How does a protein grip a surface where greasy side chains lie next to charged ones and polar backbone? That is the problem posed by this site on a bacterial OmpA-like peptidoglycan-associated protein, which spans helix, strand and loop. Our binder is a nanobody, and each variant is compared with the baseline, the best design so far. All structures and binding effects here are computed, and none has been tested by experiment.

The target sequence: MEAAQARTTQPLTRIEVNGHTDTSGPARYNQGLSERRAAAVAAELVRLGVPRHEIVTRGLGQTQPMVPTPDNTREPQNRRVEIVLR

The starting nanobody: QVQLVESGGGLVQAGGSLRLSCAASGRTSSINSMGWFRQAPGKERESVAAIILAIGLTHYADSVKGRFTISRDNSKNTVYLQMNSLKPEDTAVYYCAAGFAGPVLSDSGVDYWGQGTQVTVSS

Here is the predicted structure of the unmutated complex.
Amino acid sequence: MEAAQARTTQPLTRIEVNGHTDTSGPARYNQGLSERRAAAVAAELVRLGVPRHEIVTRGLGQTQPMVPTPDNTREPQNRRVEIVLR
Amino acid sequence: QVQLVESGGGLVQAGGSLRLSCAASGRTSSINSMGWFRQAPGKERESVAAIILAIGLTHYADSVKGRFTISRDNSKNTVYLQMNSLKPEDTAVYYCAAGFAGPVLSDSGVDYWGQGTQVTVSS
């Protein structure tokens, strides 16, 4: 990806869809959940007219909290999907 | 942790215009979509318009397309609903909505609601 982007002849506009969880529940489960959340949101963007090739999804599990918490803590602000224009 | 405050509602004659505003405050960094819903007496609350704040993508209910416009300010903490060519059937309580996930197109996608502002369109 990095090398390909550096070699393109036009700017790549990319919409990143990054899924996140809080720390409640097992980390492995939360990784899968964050991936599913990102995929669901990407599907919604496609229905709204965003070309699929402009969207990249990632699941980040509980590893990048917006609000720091102890382990096993429900935090609605961390249960989020970030949409970022790159 | 997020507060949504609507303003701009009121009484207007059919054919008129109103502009609603909704200001988000508190921990707004997790908000990716804001929008407007409305509920008329005896009806279920329905989506009116939504915007994805980071990319400006919008969606409208068919009943308001061409008449209503959702927009955002540069800070992305305030959204507006410009309502033109108002009809009596647009009479409802209008609610600002914010979500941490995808577009706020149904009640289940909404994480925070405003208290609502009354819009009344007289014949």
């Amino acid at each position: 990806m990095e090398a390909a982007q550096a070699r393109t002849t036009q700017p790549l506009t990319r919409i990143e869809v990054n899924g996140h969880t809080d720390t409640s529940g097992p980390a492995r489960y939360n990784q899968g959940l964050s991936e599913r959340r990102a995929a669901a949101v990407a599907a919604e963007l496609v229905r709204l007219g965003v070309p699929r090739h402009e969207i990249v999804t990632r699941g980040l599990g509980q590893t990048q909290p917006m609000v720091p918490t102890p382990d096993n803590t429900r935090e609605p602000q961390n249960r989020r999907v970030e949409i970022v224009l790159r | 942790q997020v507060q949504l405050v609507e303003s701009g509602g009121g009484l207007v004659q059919a054919g008129g215009s109103l502009r609603l505003s909704c200001a988000a405050s508190g921990r707004t960094s997790s908000i990716n979509s804001m929008g407007w819903f409305r509920q008329a007496p005896g009806k279920e609350r329905e989506s009116v318009a939504a915007i994805i704040l980071a990319i400006g993508l919008t969606h409208y209910a068919d009943s308001v397309k061409g008449r209503f416009t959702i927009s955002r300010d540069n800070s992305k903490n305030t959204v507006y609903l410009q309502m033109n060519s108002l009809k009596p059937e647009d009479t409802a309580v209008y609610y600002c909505a914010a979500g941490f996930a995808g577009p706020v197109l149904s009640d289940s996608g909404v994480d925070y609601w405003g208290q609502g502002t009354q819009v009344t369109v007289s014949s």

Numbering runs sequentially along each chain. Edits always refer to the nanobody, whose binding loops are CDR1, CDR2 and CDR3.

## Variant 1

We begin in CDR3 with Ala101Gly + Pro103Ile + Leu105Arg, and predicted affinity increases. Gly101 gives up alanine's packing against target Val81. Position 103 shifts from the target's helical Glu44 and Leu48 to Val41, a natural hydrophobic partner for isoleucine. Arg105 keeps leucine's contact with Leu48 and adds a salt bridge to Glu44, despite the like charge of target Arg47 nearby. We cannot divide the credit, and all three edits enter the baseline.

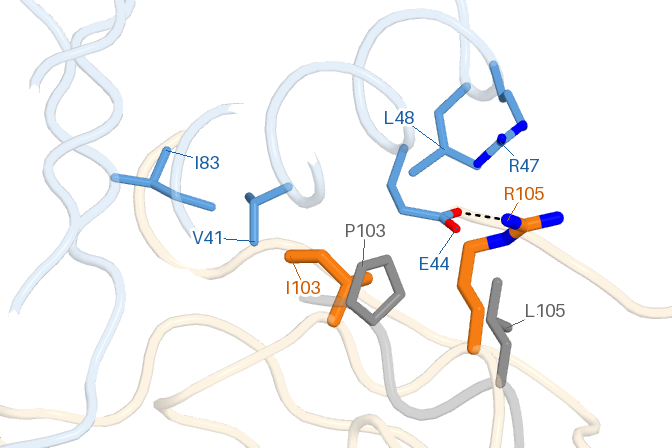
Leu105Arg and Pro103Ile near target Val41, Glu44, Arg47 and Leu48, with old side chains gray, new ones orange and target residues blue. These views use one predicted model apiece and draw its polar contacts as dashes; only those that persist from model to model count as bonds in the text.

## Variant 2

With Phe100Arg, also in CDR3, the modelled interaction gets stronger. Phenylalanine packs against target Pro76, Gln77 and Arg80, and its backbone hydrogen-bonds to that of Val81. Arginine preserves all this and adds hydrogen bonds to the backbone of Pro76 and Arg79. A long side chain with a polar tip seems to suit this spot, even beside positively charged Arg79. We carry it forward.

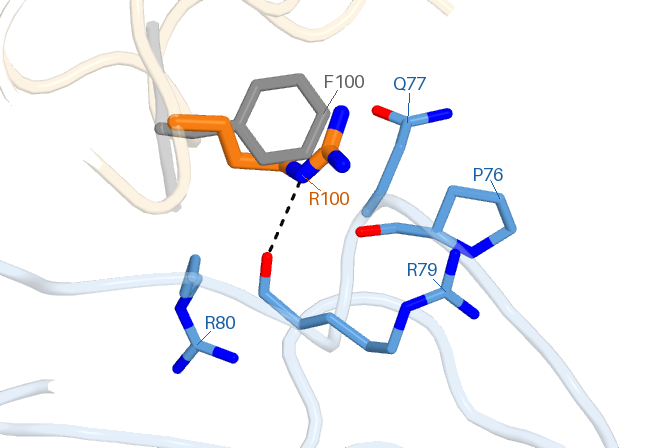
Phe100Arg beside target Pro76, Gln77, Arg79 and Arg80.

## Variant 3

Arg27Val + Ser29Trp + Ala54Phe + Arg100Tyr, spanning all three loops, is predicted to be strongly deleterious. No reliable binding geometry emerges, so we cannot describe new contacts. The edits remove two arginines that touch target Gln77 and add bulk near Met66 and Ile83; any could be responsible.

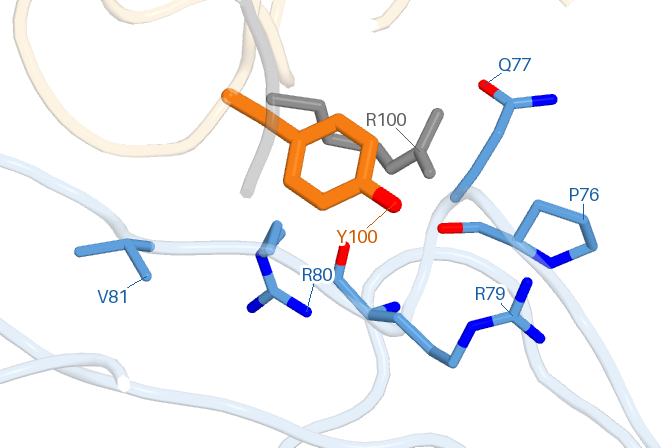
Arg100Tyr, overlaid on the earlier design's pose, near target Pro76, Gln77 and Arg79 to Val81.

## Variant 4

Asp107Pro is predicted to be neutral. Neither side chain at this CDR3 position makes lasting contact with the target, which may explain why losing a charge and restricting the backbone matter little. The baseline stays.

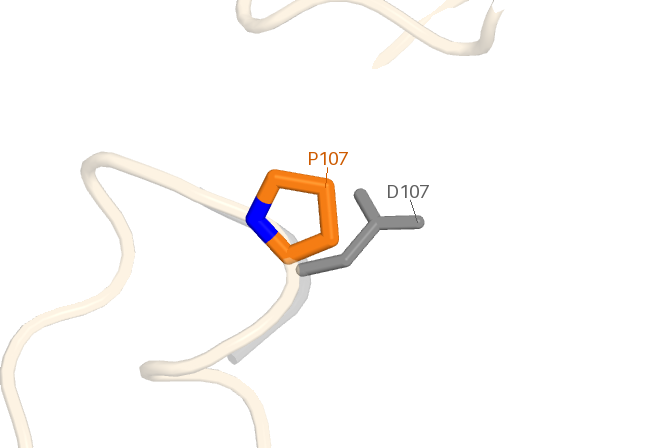
Asp107Pro, with no target residue close enough to draw.

## Variant 5

For Arg27Leu + Gly101Leu + Ile103Ser, predicted affinity decreases sharply. In CDR1, Leu27 loses arginine's contacts with target Val67 and Gln77. Leu101 only grazes Val41, and little Ser103 gives up isoleucine's packing there. The binder's Ile52, in CDR2, also leaves target Leu45 and Ile83, suggesting a broad loss of hydrophobic fit.

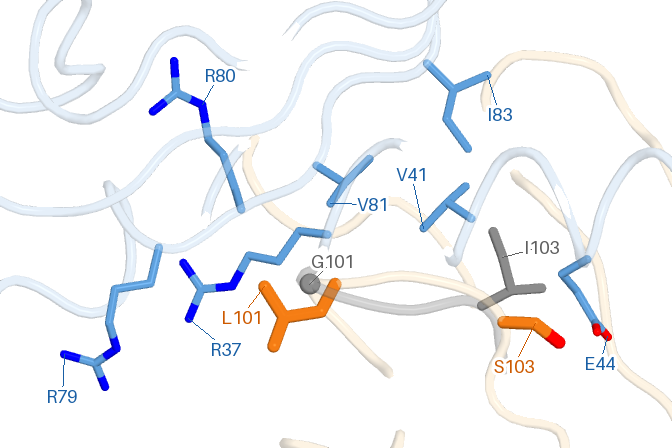
Gly101Leu and Ile103Ser near target Val41, Glu44, Val81 and Ile83.

## Variant 6

The modelled interaction gets much weaker with Asn32Tyr + Ile52Asp + Arg100Ile, and its geometry is uncertain. In the baseline, Asn32 of CDR1 hydrogen-bonds to the backbone of target Val81, while Ile52 rests on Leu45 and Ile83. Burying aspartate there would probably be costly, but the simultaneous loss of Asn32 and Arg100 obscures the cause.

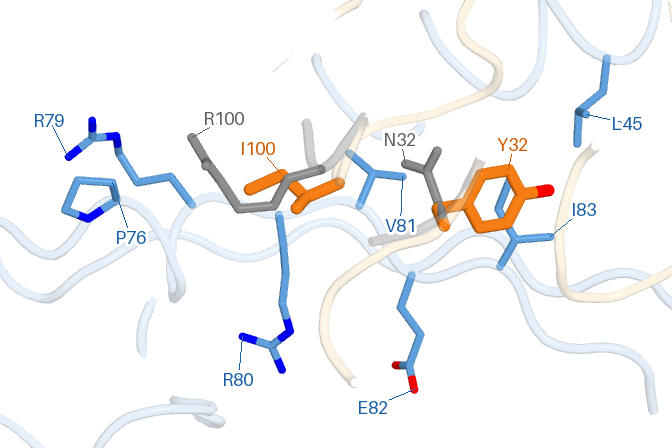
Arg100Ile and Asn32Tyr, overlaid on the earlier design's pose, near target Pro76, Arg79, Val81 and Ile83.

## Variant 7

Arg27Lys + Leu57Ile + Tyr112Leu leaves predicted affinity essentially unchanged, so the baseline stays. Lys27 keeps target Gln77 but loses Val67. Ile57, in CDR2, meets Leu48 as leucine does, and CDR3's Leu112 gives up only a faint touch on Gln77. Notice that binder Arg100 loses its hydrogen bonds to Pro76 and Arg79, so those bonds may not be the whole reason arginine helps.

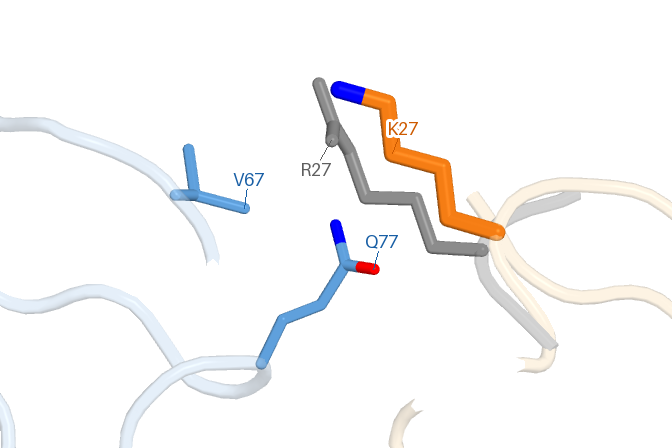
Arg27Lys beside target Val67 and Gln77.

## Variant 8

Gly102Ser makes no appreciable difference to predicted affinity. Both residues merely brush target Val41 from CDR3, while the neighbouring Ile103 trades target Glu44 for Leu45. Serine appears to fit, but we keep the baseline.

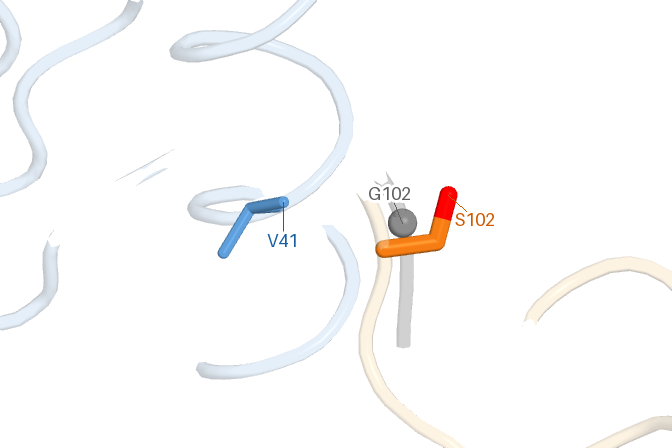
Gly102Ser near target Val41.

## Variant 9

Arg100Tyr + Ile103Pro + Val104Ile + Arg105Leu, all in CDR3, brings a large decrease in predicted affinity. Tyr100 keeps the backbone bond to target Val81 but loses Pro76 and Arg79. Pro103 abandons Val41 for Glu44 and Leu48, and Leu105 cannot form the Glu44 salt bridge. Position 104 stays out of contact. Several interactions gained earlier disappear together, which plausibly explains the drop.

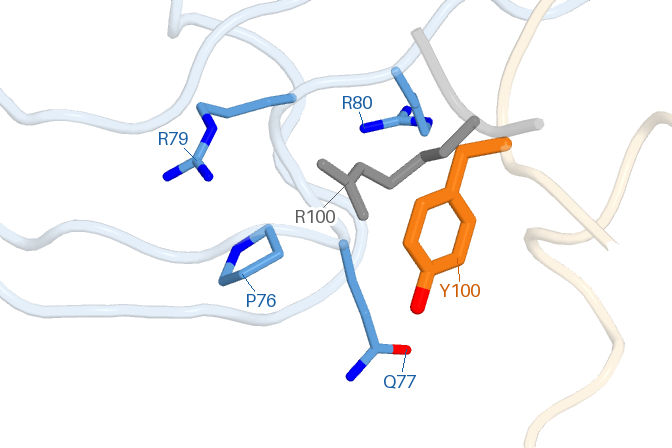
Arg100Tyr beside target Pro76, Gln77, Arg79 and Arg80.

## Variant 10

Ile55Leu + Gly102Ser + Asp107Pro + Gly109Ser is predicted to be beneficial. In CDR2, Leu55 retains isoleucine's contacts with target Ile15 and Leu85 and also reaches Ile83, covering more of the hydrophobic strand surface. Binder Ile103 gains Leu45 and Ile83, and Arg27 gains a hydrogen bond to Gln77. The edited CDR3 positions still make little or no contact. Since Ser102 and Pro107 are each neutral alone, Leu55 is a plausible contributor, though it is never isolated. All four edits join the baseline.

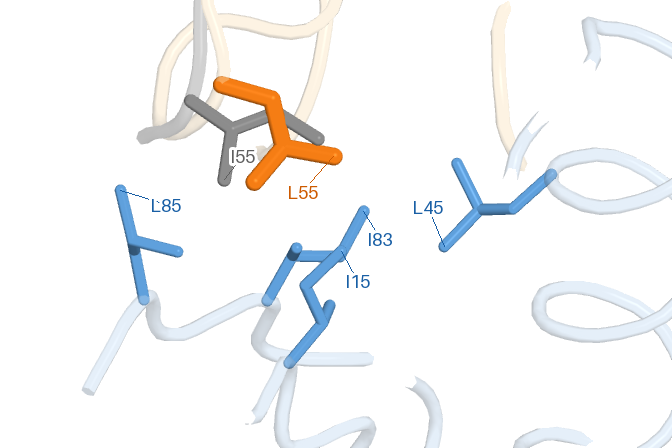
Ile55Leu among target Ile15, Leu45, Ile83 and Leu85.

## Variant 11

With Ile52Phe + Ser102Gln + Ile103Leu, the modelled interaction is about as strong as before. Phe52 extends isoleucine's footprint to target Val41 and Glu44, and Gln102 reaches Ala40 and Glu44. Leu103, however, exchanges packing on Val41, Leu45 and Ile83 for a backbone hydrogen bond to Glu44. Gains and losses may cancel, and the baseline stands.

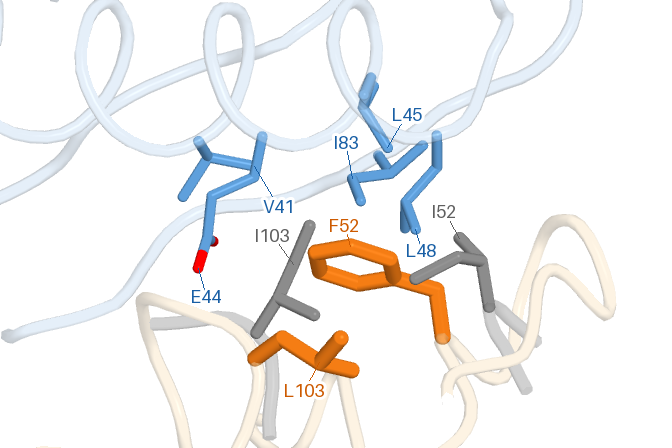
Ile52Phe and Ile103Leu near target Val41, Glu44, Leu45, Leu48 and Ile83.

## Variant 12

Predicted affinity decreases with Ser30Gly + Leu57Phe + Arg100Met + Tyr112Thr. Gly30 loosens CDR1's contact with target Met66, Phe57 moves from Leu48 to Val50, and Thr112 is out of contact. Met100 keeps Gln77 and the Val81 backbone bond but loses Pro76, Arg79 and Arg80. Length without a polar tip may be insufficient, though the other edits could share the blame.

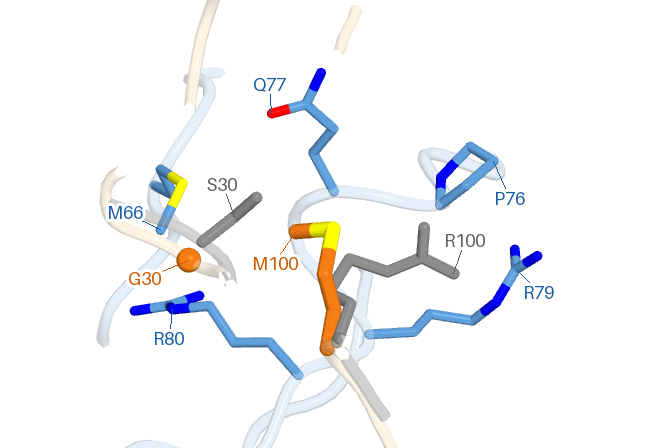
Arg100Met and Ser30Gly near target Met66, Pro76, Gln77, Arg79 and Arg80.

## Variant 13

On its own, Arg27Lys is predicted to be neutral. Arginine touches target Met66, Val67 and Gln77 and hydrogen-bonds to Gln77, whereas lysine keeps only the Gln77 packing. Those extra contacts apparently add little. Arg27 remains.

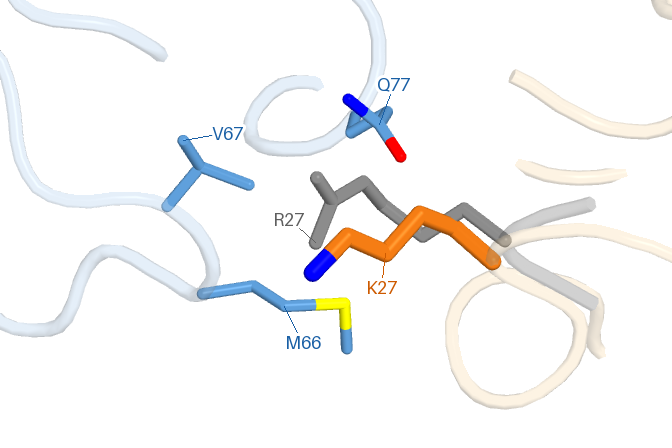
Arg27Lys beside target Met66, Val67 and Gln77.

## Variant 14

Reverting with Arg105Leu leaves the modelled interaction much the same. The salt bridge to target Glu44 disappears, but so does the like-charge encounter with Arg47, and leucine packs on Glu44 and Leu48. Arg105 stays, yet its salt bridge looks dispensable in this baseline.

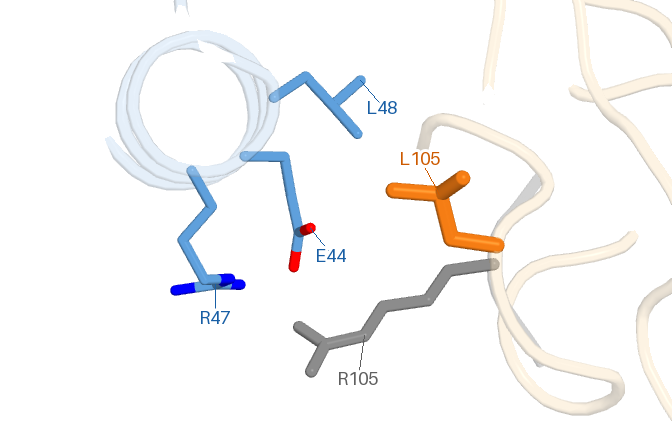
Arg105Leu beside target Glu44, Arg47 and Leu48.

## Variant 15

Ser29Asn + Ile52Ala + Arg100Glu + Tyr112Asp lowers predicted affinity greatly, leaving no dependable model of the complex. Alanine is probably too short to replace Ile52 against target Leu45, Leu48 and Ile83. Glutamate might seem attractive near target Arg79 and Arg80, but cannot donate arginine's hydrogen bonds. Positions 29 and 112 have only marginal baseline contacts.

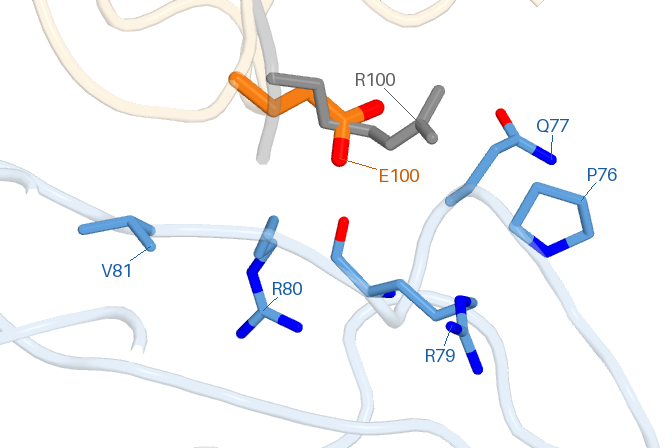
Arg100Glu, overlaid on the earlier design's pose, near target Pro76, Gln77 and Arg79 to Val81.

## Variant 16

Asn32Val + Leu55Asp + Gly101Glu + Ile103Asp is predicted to be highly deleterious. The binding geometry is unresolved, so we reason from the baseline. Aspartates replace residues lying on the target's hydrophobic Ile15, Val41, Leu45, Ile83 and Leu85, where shedding water would be expensive. Glu101 adds further charge, and valine lacks Asn32's hydrogen-bonding amide.

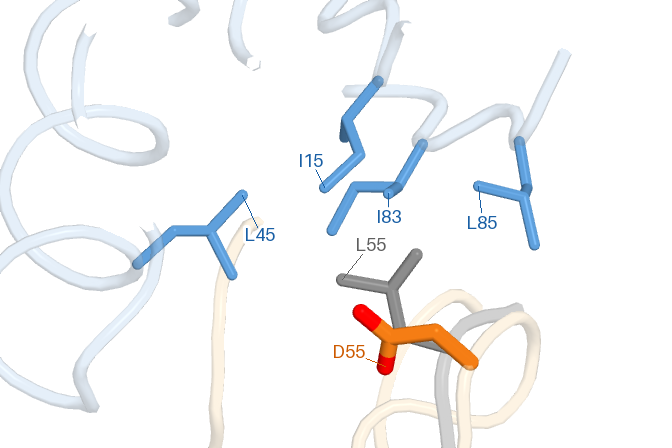
Leu55Asp, overlaid on the earlier design's pose, near target Ile15, Leu45, Ile83 and Leu85.

## Variant 17

With Arg100Ile + Gly101Tyr + Ile103Tyr + Tyr112Leu, the modelled interaction gets far weaker. Ile100 retains only target Arg80 and the Val81 backbone bond. Tyr101 reaches Arg37 and Arg80, but Tyr103 leaves Val41, Leu45 and Ile83 for Glu44 and Leu48. Leu112 makes no lasting contact. The new aromatic contacts apparently fail to repay what is lost.

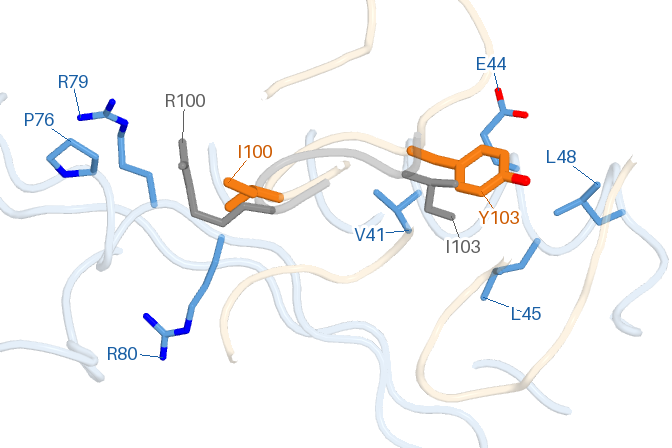
Arg100Ile and Ile103Tyr near target Val41, Glu44, Leu45, Leu48, Pro76 and Arg80.

## Variant 18

Arg27Gly + Ala54Met + Arg100Tyr decreases predicted affinity. Gly27 surrenders nearly all contact with the target. Met54, in CDR2, touches Ile83 as alanine does, but binder Ile52 and Ile103 lose that partner, perhaps through crowding. Tyr100 preserves arginine's packing without its hydrogen bonds to Pro76 and Arg79. No single edit can be blamed.

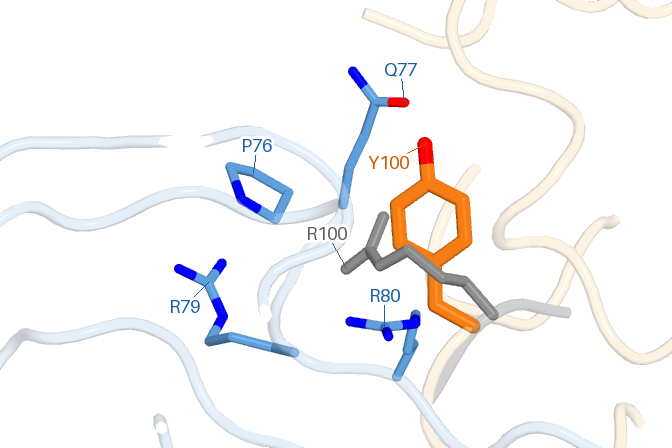
Arg100Tyr near target Pro76, Gln77, Arg79 and Arg80.

## The design and its target

The best design is variant 10, which also carries the edits of variants 1 and 2. Its predicted affinity is far above the starting nanobody's, and its interface is modelled with confidence.

Its sequence: QVQLVESGGGLVQAGGSLRLSCAASGRTSSINSMGWFRQAPGKERESVAAIILALGLTHYADSVKGRFTISRDNSKNTVYLQMNSLKPEDTAVYYCAAGRGSIVRSPSSVDYWGQGTQVTVSS

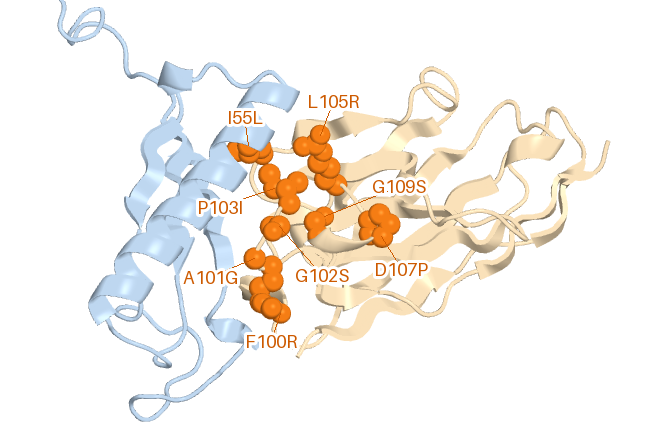
The final complex, with the target pale blue, the binder pale orange and side chains that differ from the start as orange spheres.

So what does this target want? The predictions favor hydrophobic side chains at binder positions 52, 55, 57 and 103, covering target Ile15, Val41, Leu45, Leu48, Ile83 and Leu85. They favor arginine at 100, the only edit beneficial on its own, lying along target Pro76 to Arg80. The best model also anchors the Val81 backbone through binder residue 100 and Asn32. Position 27 accepts arginine or lysine, 105 accepts arginine or leucine, and 102 and 107 tolerate the substitutions tried singly.

The predictions disfavor replacing Arg100, enlarging Gly101, shrinking the hydrophobic residues at 52 and 103, and placing acids against the hydrophobic patch. These warnings come from combined edits, so they describe patterns whose individual causes remain uncertain.